The target is a bacterial protein with a transposase IS200-like domain. Its binding site takes in an exposed β-strand edge, the adjoining sheet face, and nearby loops and helices.

Target sequence: MGITYAICYAVSMRVRQLNHSVYQTEYHLVWGTLYRRKFLKYYVRQELVKKLYQIQKKYPGWYFTKINTGDDHVHLLMEIPPKYSIANVVSAIKSQTSVYLREKFKFISEIYDGKGVWGTGYFVSTVGLNEENIKKYIERQNAFDRGFDLTGELE

Starting minibinder, 63 residues: GKRALLRAQNRYFRDLSRENGVGQPVLVWEDDDDEDDEEEEEELLDLFELGVAAFREIVRSRR

The predicted pose of the binder on its target:
Amino acid sequence: MGITYAICYAVSMRVRQLNHSVYQTEYHLVWGTLYRRKFLKYYVRQELVKKLYQIQKKYPGWYFTKINTGDDHVHLLMEIPPKYSIANVVSAIKSQTSVYLREKFKFISEIYDGKGVWGTGYFVSTVGLNEENIKKYIERQNAFDRGFDLTGELE
Amino acid sequence: GKRALLRAQNRYFRDLSRENGVGQPVLVWEDDDDEDDEEEEEELLDLFELGVAAFREIVRSRR
């Protein structure tokens, strides 16, 4: 492996990062347990994480960068290819994890009496926020020239 | 109503995202039922609280 290969690897890695940032395919996803019940104890949390990785293997391109939980909520940092709608991804994760946890832990199915374990709705935000950071970087490089272009923004 | 509340909550996140230079987060309510009730409004407020906490963590992690 010579210098040429090292340079090619470095360029390839930067192109991949730039393409990822341009498409913004990574998301924060957050939702709570139904009625904010605090059933996500340590041992439940372990099984939830196990199931999430099983789901990841079933869907090409899905990738959990980070999985966090509190006692009553889930916070996922997740890569999702653009061909999947976020709503469908969240629905699939909620459905499959709800079934799994209810089957694995009897007390969970008793708490919710035939209902799913997750609350309605979710928070979603893009990760990296690279559009805003890139825009700010460009604005700083062209701050003087941007003053002359403000006429289009005053409409 | 829950639609008006959801809209106000998402407006709040829009304003916060502009102030912090981050991409706009969105609260999504998965139930399209038009019926408003007190239980759903409480659930939406709970989701909002989670969203605010999540947004604060996102902003803090950038510093």

Binder V26 and V28 form backbone hydrogen bonds with target V124 and Y122, while side chains from the binder's strand and both helices gather around target F123. All structures here are computer models, and every effect on binding is predicted from them rather than measured. Each trial mutates the baseline, the best binder so far.

## Trial 1

Binder G23 grazes target S125 and T126, V28 pairs with target Y122, L50 rests against target R36 and H73, and G51 brushes target F123. What do G23T, V28I, L50Y and G51L do together?

Result: Predicted affinity falls sharply, and the model finds no reliable pose. Added bulk may crowd the interface, but no single mutation can be blamed.

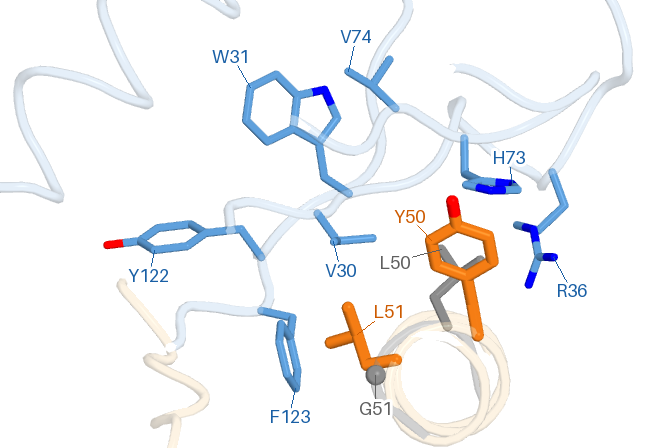
L50Y and G51L, overlaid on the baseline pose near target R36, H73 and F123, with old side chains gray, new ones orange and target residues blue. Throughout, dashed lines are the polar contacts of just the one model drawn; the text counts only contacts that most of the models share.

## Trial 2

Binder F13 contacts target F123, V22 has no steady partner, G23 skims target S125 and T126, and E39 hydrogen-bonds to target Y35. How do F13W, V22I, G23P and E39D fare?

Result: The variant is far less likely to bind, by the model. The pose shifts, D39 loses target Y35, and binder I58 leaves target F123, though W13 keeps that contact. Proline may distort the loop, and aspartate may be too short.

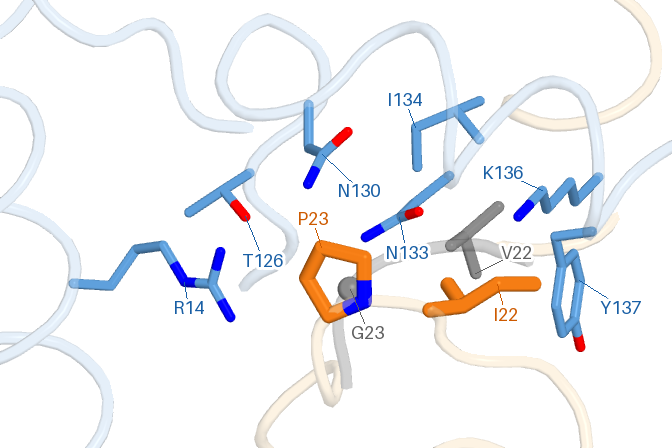
G23P and V22I near target T126, N130 and N133, with the baseline overlaid on the new pose.

## Trial 3

Binder G51, in the second helix, only just reaches target F123. What happens with G51I?

Result: This mutation alone is expected to reduce affinity greatly. No dependable pose emerges, suggesting that the helix lies too close to the target to fit a bulky side chain here.

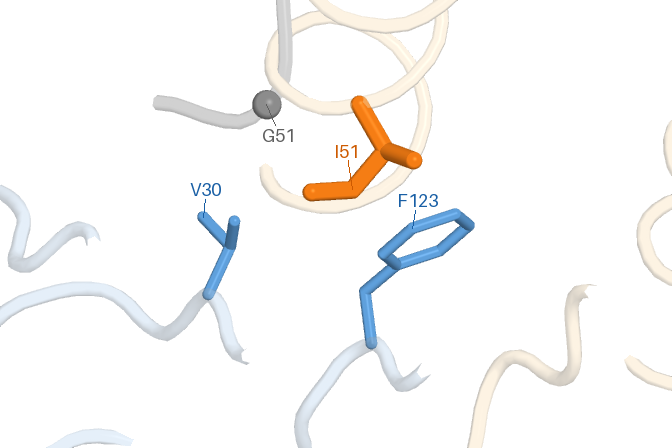
G51I beside target V30 and F123.

## Trial 4

On the same helix, L47 lies against target G121 and Y122. How does the polar mutation L47Q compare?

Result: Predicted affinity falls. Q47 keeps both contacts and hydrogen-bonds to the backbone of target V30, but that bond probably does not repay the cost of burying an amide.

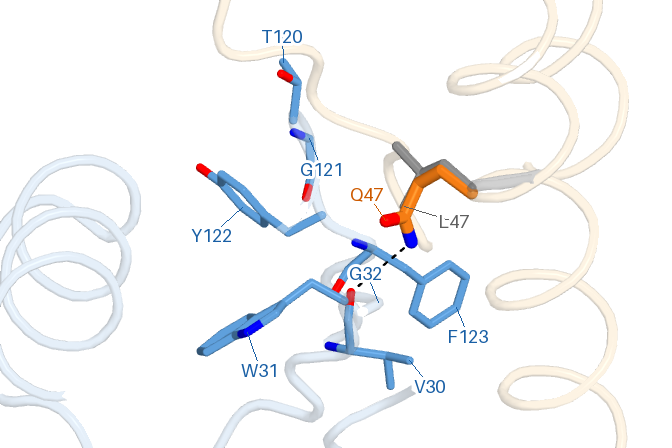
L47Q among target V30, G121 and Y122.

## Trial 5

In the binder's strand, V26 pairs with the backbone of target V124. What does V26G do?

Result: Predicted affinity rises, and V26G enters the baseline. The pairing survives, binder Q24 gains a backbone hydrogen bond to target T126, and binder P25 leaves target S125. Removing the branched side chain may let the neighbouring loop settle differently.

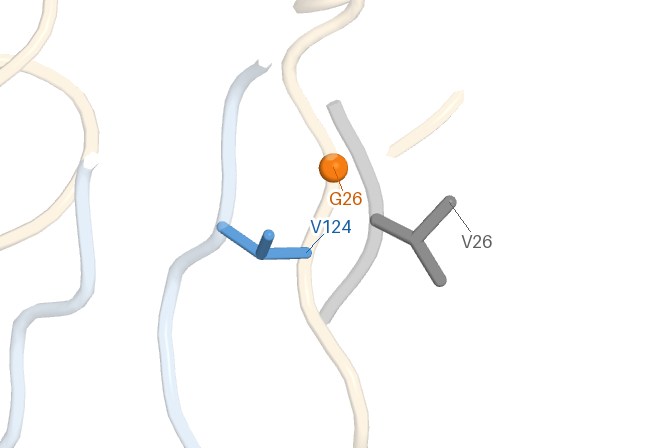
V26G opposite target V124.

## Trial 6

The backbone of binder loop residue Q24 hydrogen-bonds to target S125 and T126. Does the shorter amide of Q24N matter?

Result: Predicted affinity holds about steady, and the baseline stays. N24 keeps those bonds and packs against target T126, and binder V22 meets target G128, without evident benefit.

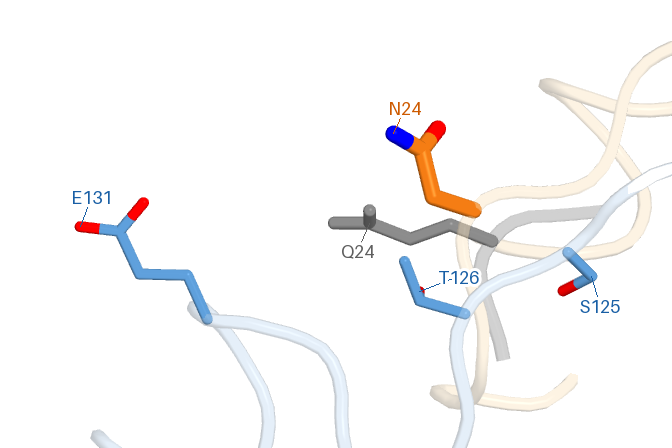
Q24N near target S125, T126 and E131.

## Trial 7

Binder E39 and E43 brush target Y35, with E43 also near target L34 and T120. Binder L47 contacts target G121 and Y122, and L50 target R36 and H73. What follows from E39P, E43Y, L47F and L50A?

Result: Binding becomes much less likely by the model, which cannot place the binder with confidence. Proline may disturb the helix, or the new rings may not fit.

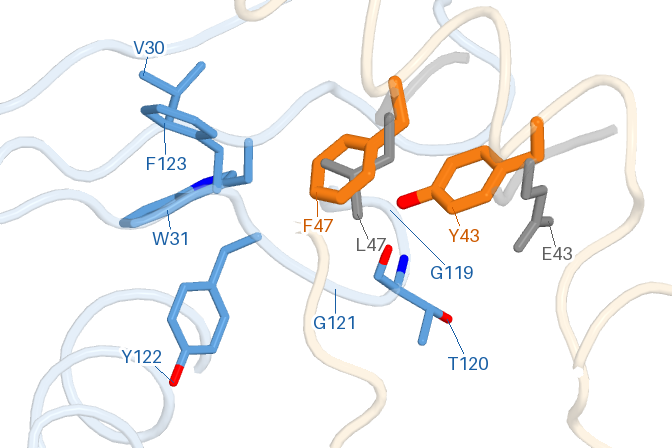
L47F and E43Y, overlaid on the baseline pose near target T120, G121 and Y122.

## Trial 8

Binder Q24 holds target S125 and T126 through its backbone. What about a small hydroxyl side chain, Q24S?

Result: Expected affinity is essentially unchanged, so Q24 stays. Serine keeps the backbone bonds and adds a hydrogen bond to target T126. The backbone seems to matter most here.

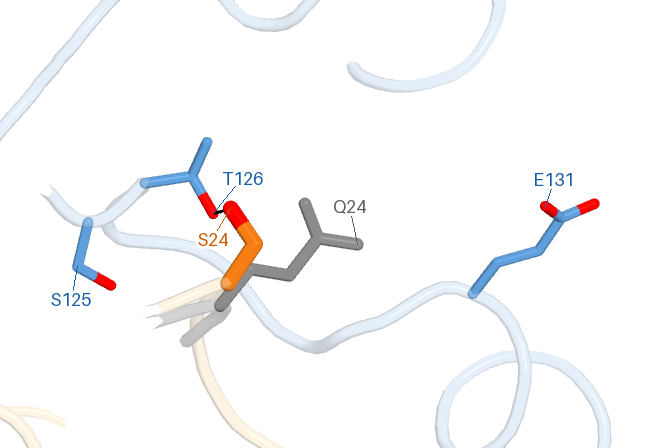
Q24S beside target S125 and T126.

## Trial 9

Binder G26 pairs with target V124, E39 grazes target Y35, L50 meets target R36 and H73, and I58 covers target H28 and F123. Where do G26A, E39Y, L50F and I58A lead?

Result: They are expected to reduce affinity. A26 stays paired, Y39 engages target Y35, and F50 contacts target V30, G32 and H73. However, A58 has no steady contact and binder F55 leaves target F123, losses that may outweigh the gains.

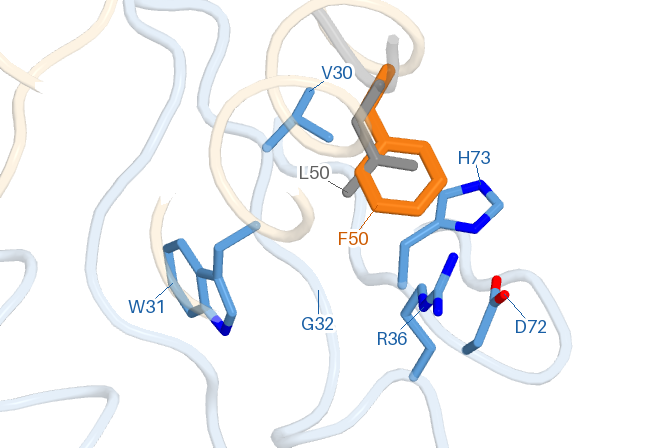
L50F among target V30, G32, R36 and H73.

## Trial 10

Binder F13 and L27 press on target F123, the G21 backbone bonds to target N133, and E43 skims target L34, Y35 and T120. What do F13L, G21S, L27N and E43Q bring?

Result: Predicted affinity drops steeply, with no trustworthy pose. Thinning the hydrophobic cover on target F123 is one plausible cause.

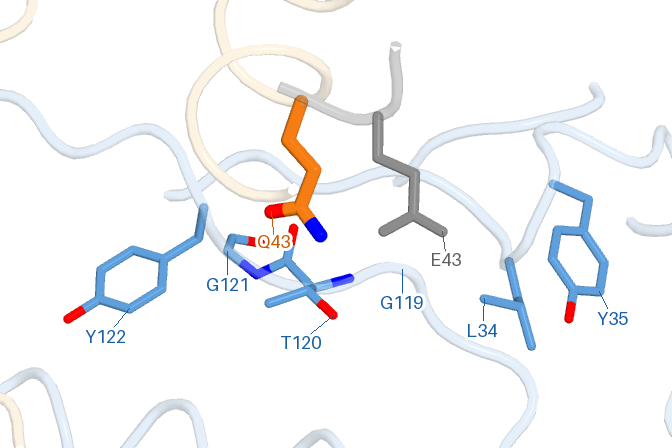
E43Q, overlaid on the baseline pose near target L34, Y35 and T120.

## Trial 11

Binder G23 now shares a backbone hydrogen bond with target G128. Binder D46 contacts target R36, A54 target V30 and F123, and I58 target H28 and F123. How do G23T, D46K, A54G and I58A perform?

Result: By the model, this variant is far less likely to bind. In a shifted pose, T23 bonds to target T126, which binder Q24 loses. K46 and G54 make backbone bonds to target R36 and H28 respectively, while A58 hardly reaches the target. Loop rearrangement and lost packing may both contribute.

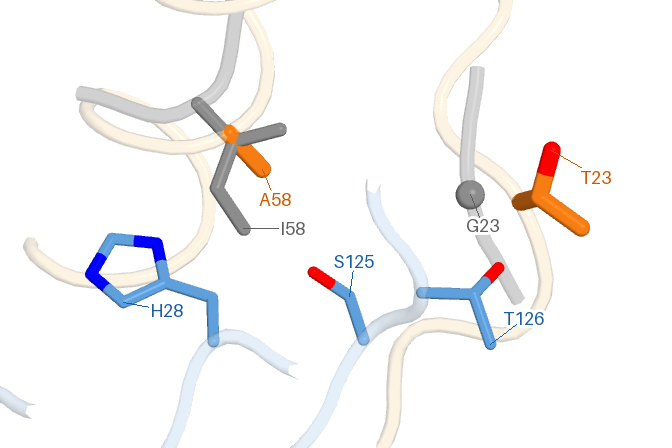
G23T and I58A near target H28, S125 and T126, with the baseline overlaid on the new pose.

## Trial 12

Binder Q24 bonds to target S125 and T126, V28 pairs with target Y122, W29 rests on target T120, and A54 on target V30 and F123. What comes of Q24S, V28W, W29H and A54I?

Result: A large fall in affinity is predicted, and the pose is uncertain. Since Q24S alone is neutral, suspicion falls on the others, perhaps through crowding by W28 or I54.

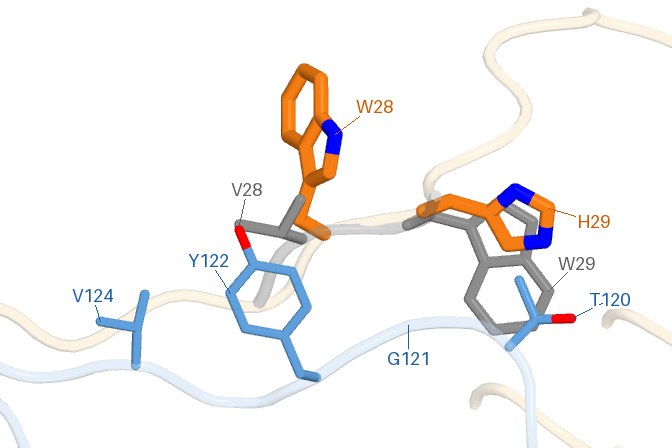
V28W and W29H, overlaid on the baseline pose near target T120, Y122 and V124.

## Trial 13

Binder V22 brushes target G128 and N130, G23 and G26 bond to target G128 and V124 respectively, and W29 contacts target T120. What is the effect of V22I, G23E, G26H and W29Q?

Result: Predicted affinity falls a long way. E23 bonds to target S125 and T126, and binder Q24 loses its bond to the latter. H26 stays paired and packs against target V124, while I22 and Q29 make only glancing contact. The rearranged loop may be responsible.

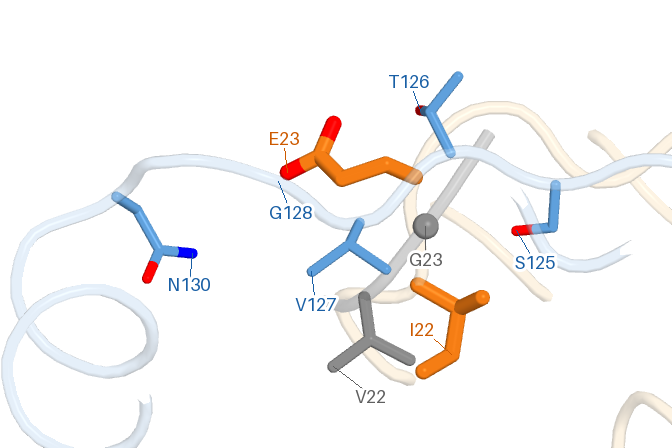
G23E and V22I near target S125, T126 and G128, with the baseline overlaid on the new pose.

## Trial 14

Binder G23 bonds to the backbone of target G128. What does G23E do alone?

Result: It is expected to reduce affinity severely. The pose shifts, E23 bonds to target S125 and T126 instead, and binder Q24 again loses target T126. Glycine probably permits a loop shape that other residues adopt poorly.

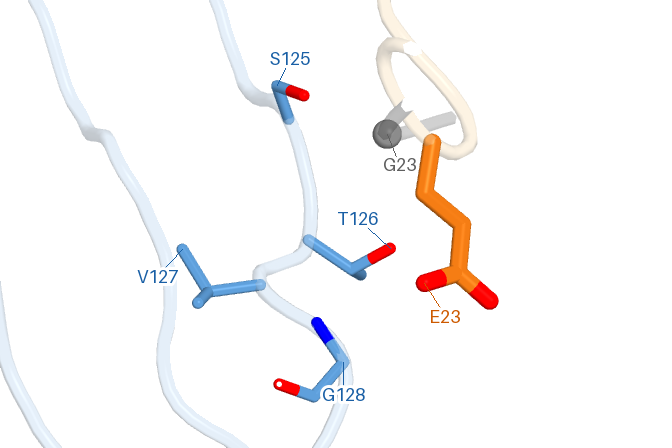
G23E alongside target S125, T126, V127 and G128.

## Trial 15

Binder G21 bonds to target N133, V22 grazes target G128 and N130, G26 pairs with target V124, and W29 leans on target T120. How do G21Y, V22H, G26V and W29Q compare?

Result: The model makes binding far less likely and settles on no clear pose. G26V undoes an earlier gain, but the starting design has a pose with valine, so the other mutations probably contribute.

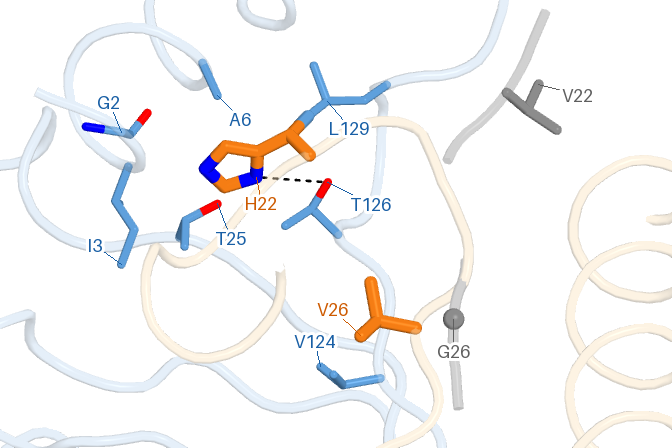
G26V and V22H near target V124, T126 and L129.

## Trial 16

Binder P25 contacts target F123, while E39 and E43 lightly touch the region around target Y35. Binder E30 forms a salt bridge with target K94, bonds to target G121 and rests against target Y122. What happens with P25R, E30D, E39Q and E43H?

Result: Computed affinity falls heavily, leaving no reliable pose. The shorter aspartate may miss glutamate's partners, though its effect is not isolated.

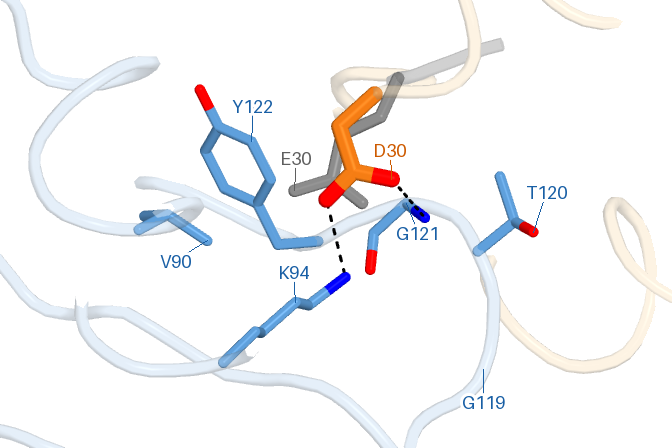
E30D near target K94, G121 and Y122.

## Trial 17

Binder L50 sits against target R36 and H73. What does moving the side chain's branch, L50I, do?

Result: Predicted affinity declines. I50 keeps target R36 but loses target H73, and new polar contacts from binder E43 and E49 apparently do not compensate. Leucine's shape probably reaches the histidine better.

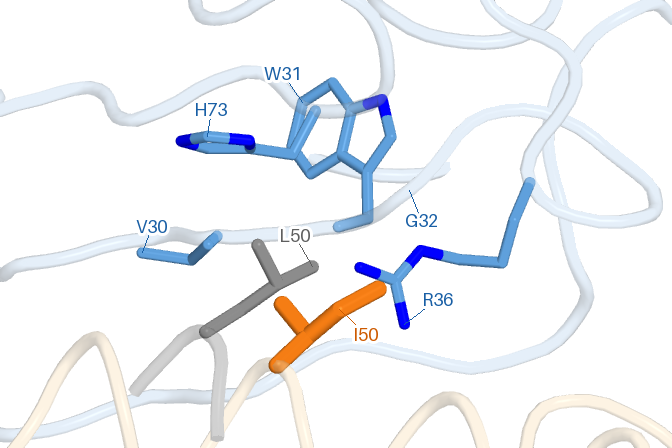
L50I beside target R36 and H73.

## Trial 18

Binder V22 skims target G128 and N130, G26 pairs with target V124, L27 contacts target F123, and L45 has no steady partner. What do V22I, G26K, L27I and L45R yield?

Result: They are expected to enhance affinity, and all four join the baseline. K26 keeps the pairing and adds packing against target V124, and I27 retains target F123. I22 still makes only light contact, and R45 nothing steady. Lysine's long, unbranched stem may help, but the credit belongs to the set.

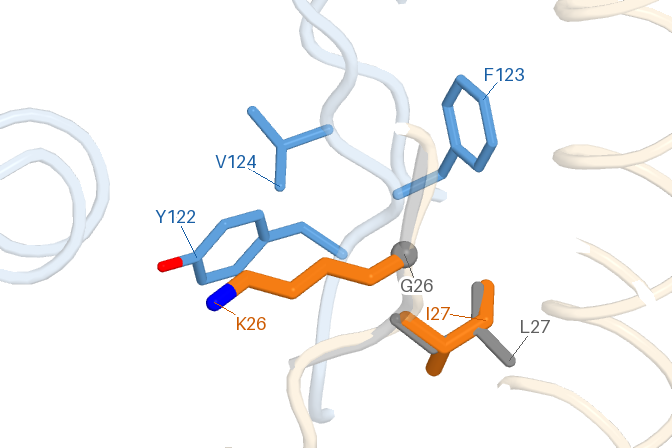
G26K and L27I against target Y122, F123 and V124.

## Trial 19

Binder E43 brushes target L34, Y35 and T120. Does removing its charge with E43Q matter?

Result: Predicted affinity scarcely moves, and E43 stays. Q43 only grazes target Y35, suggesting that this charge contributes little.

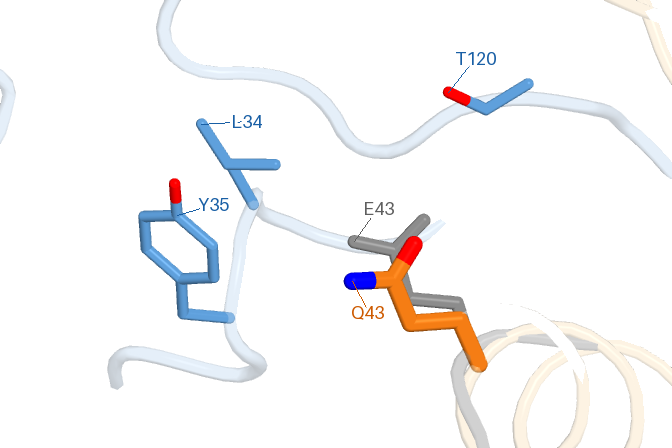
E43Q near target L34, Y35 and T120.

## What the target wants

The best design comes from trial 18 and is far more likely to bind than the start, by the model. Its net mutations are V22I, V26K (by way of glycine), L27I and L45R.

Final sequence: GKRALLRAQNRYFRDLSRENGIGQPKIVWEDDDDEDDEEEEEELRDLFELGVAAFREIVRSRR

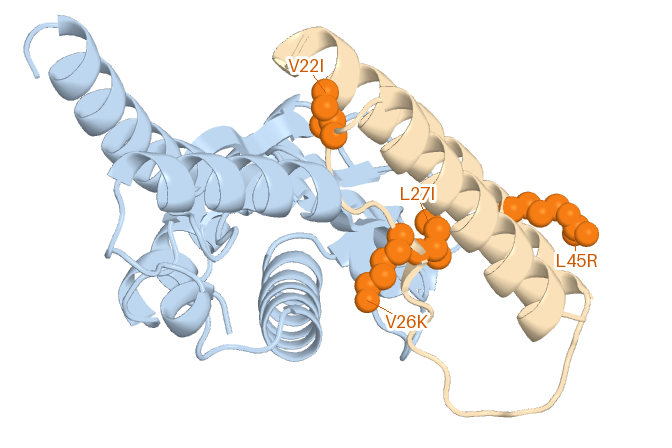
The final complex, with the target pale blue, the binder pale orange and side chains that differ from the start as orange spheres.

The predictions favor a binder strand whose positions 26 and 28 pair with target V124 and Y122. At 26, glycine outperforms valine, and lysine features in the best combination. The preceding binder loop bonds through its backbone to target S125, T126, G128, N130 and N133. It does best with glycine at 23, while 24 accepts glutamine, asparagine or serine.

The favored design surrounds target F123 with nonpolar binder residues F13, P25, I27, A54 and F55, rests I58 on target H28, and extends E30 to target K94, although none of these is tested alone. Single mutations support leucine at binder 47, against target G121 and Y122, and at 50, against target H73.

The predictions argue against bulk at binder 51, a polar residue at 47, isoleucine at 50 and replacing G23. They also discourage trading snug hydrophobic packing for extra hydrogen bonds.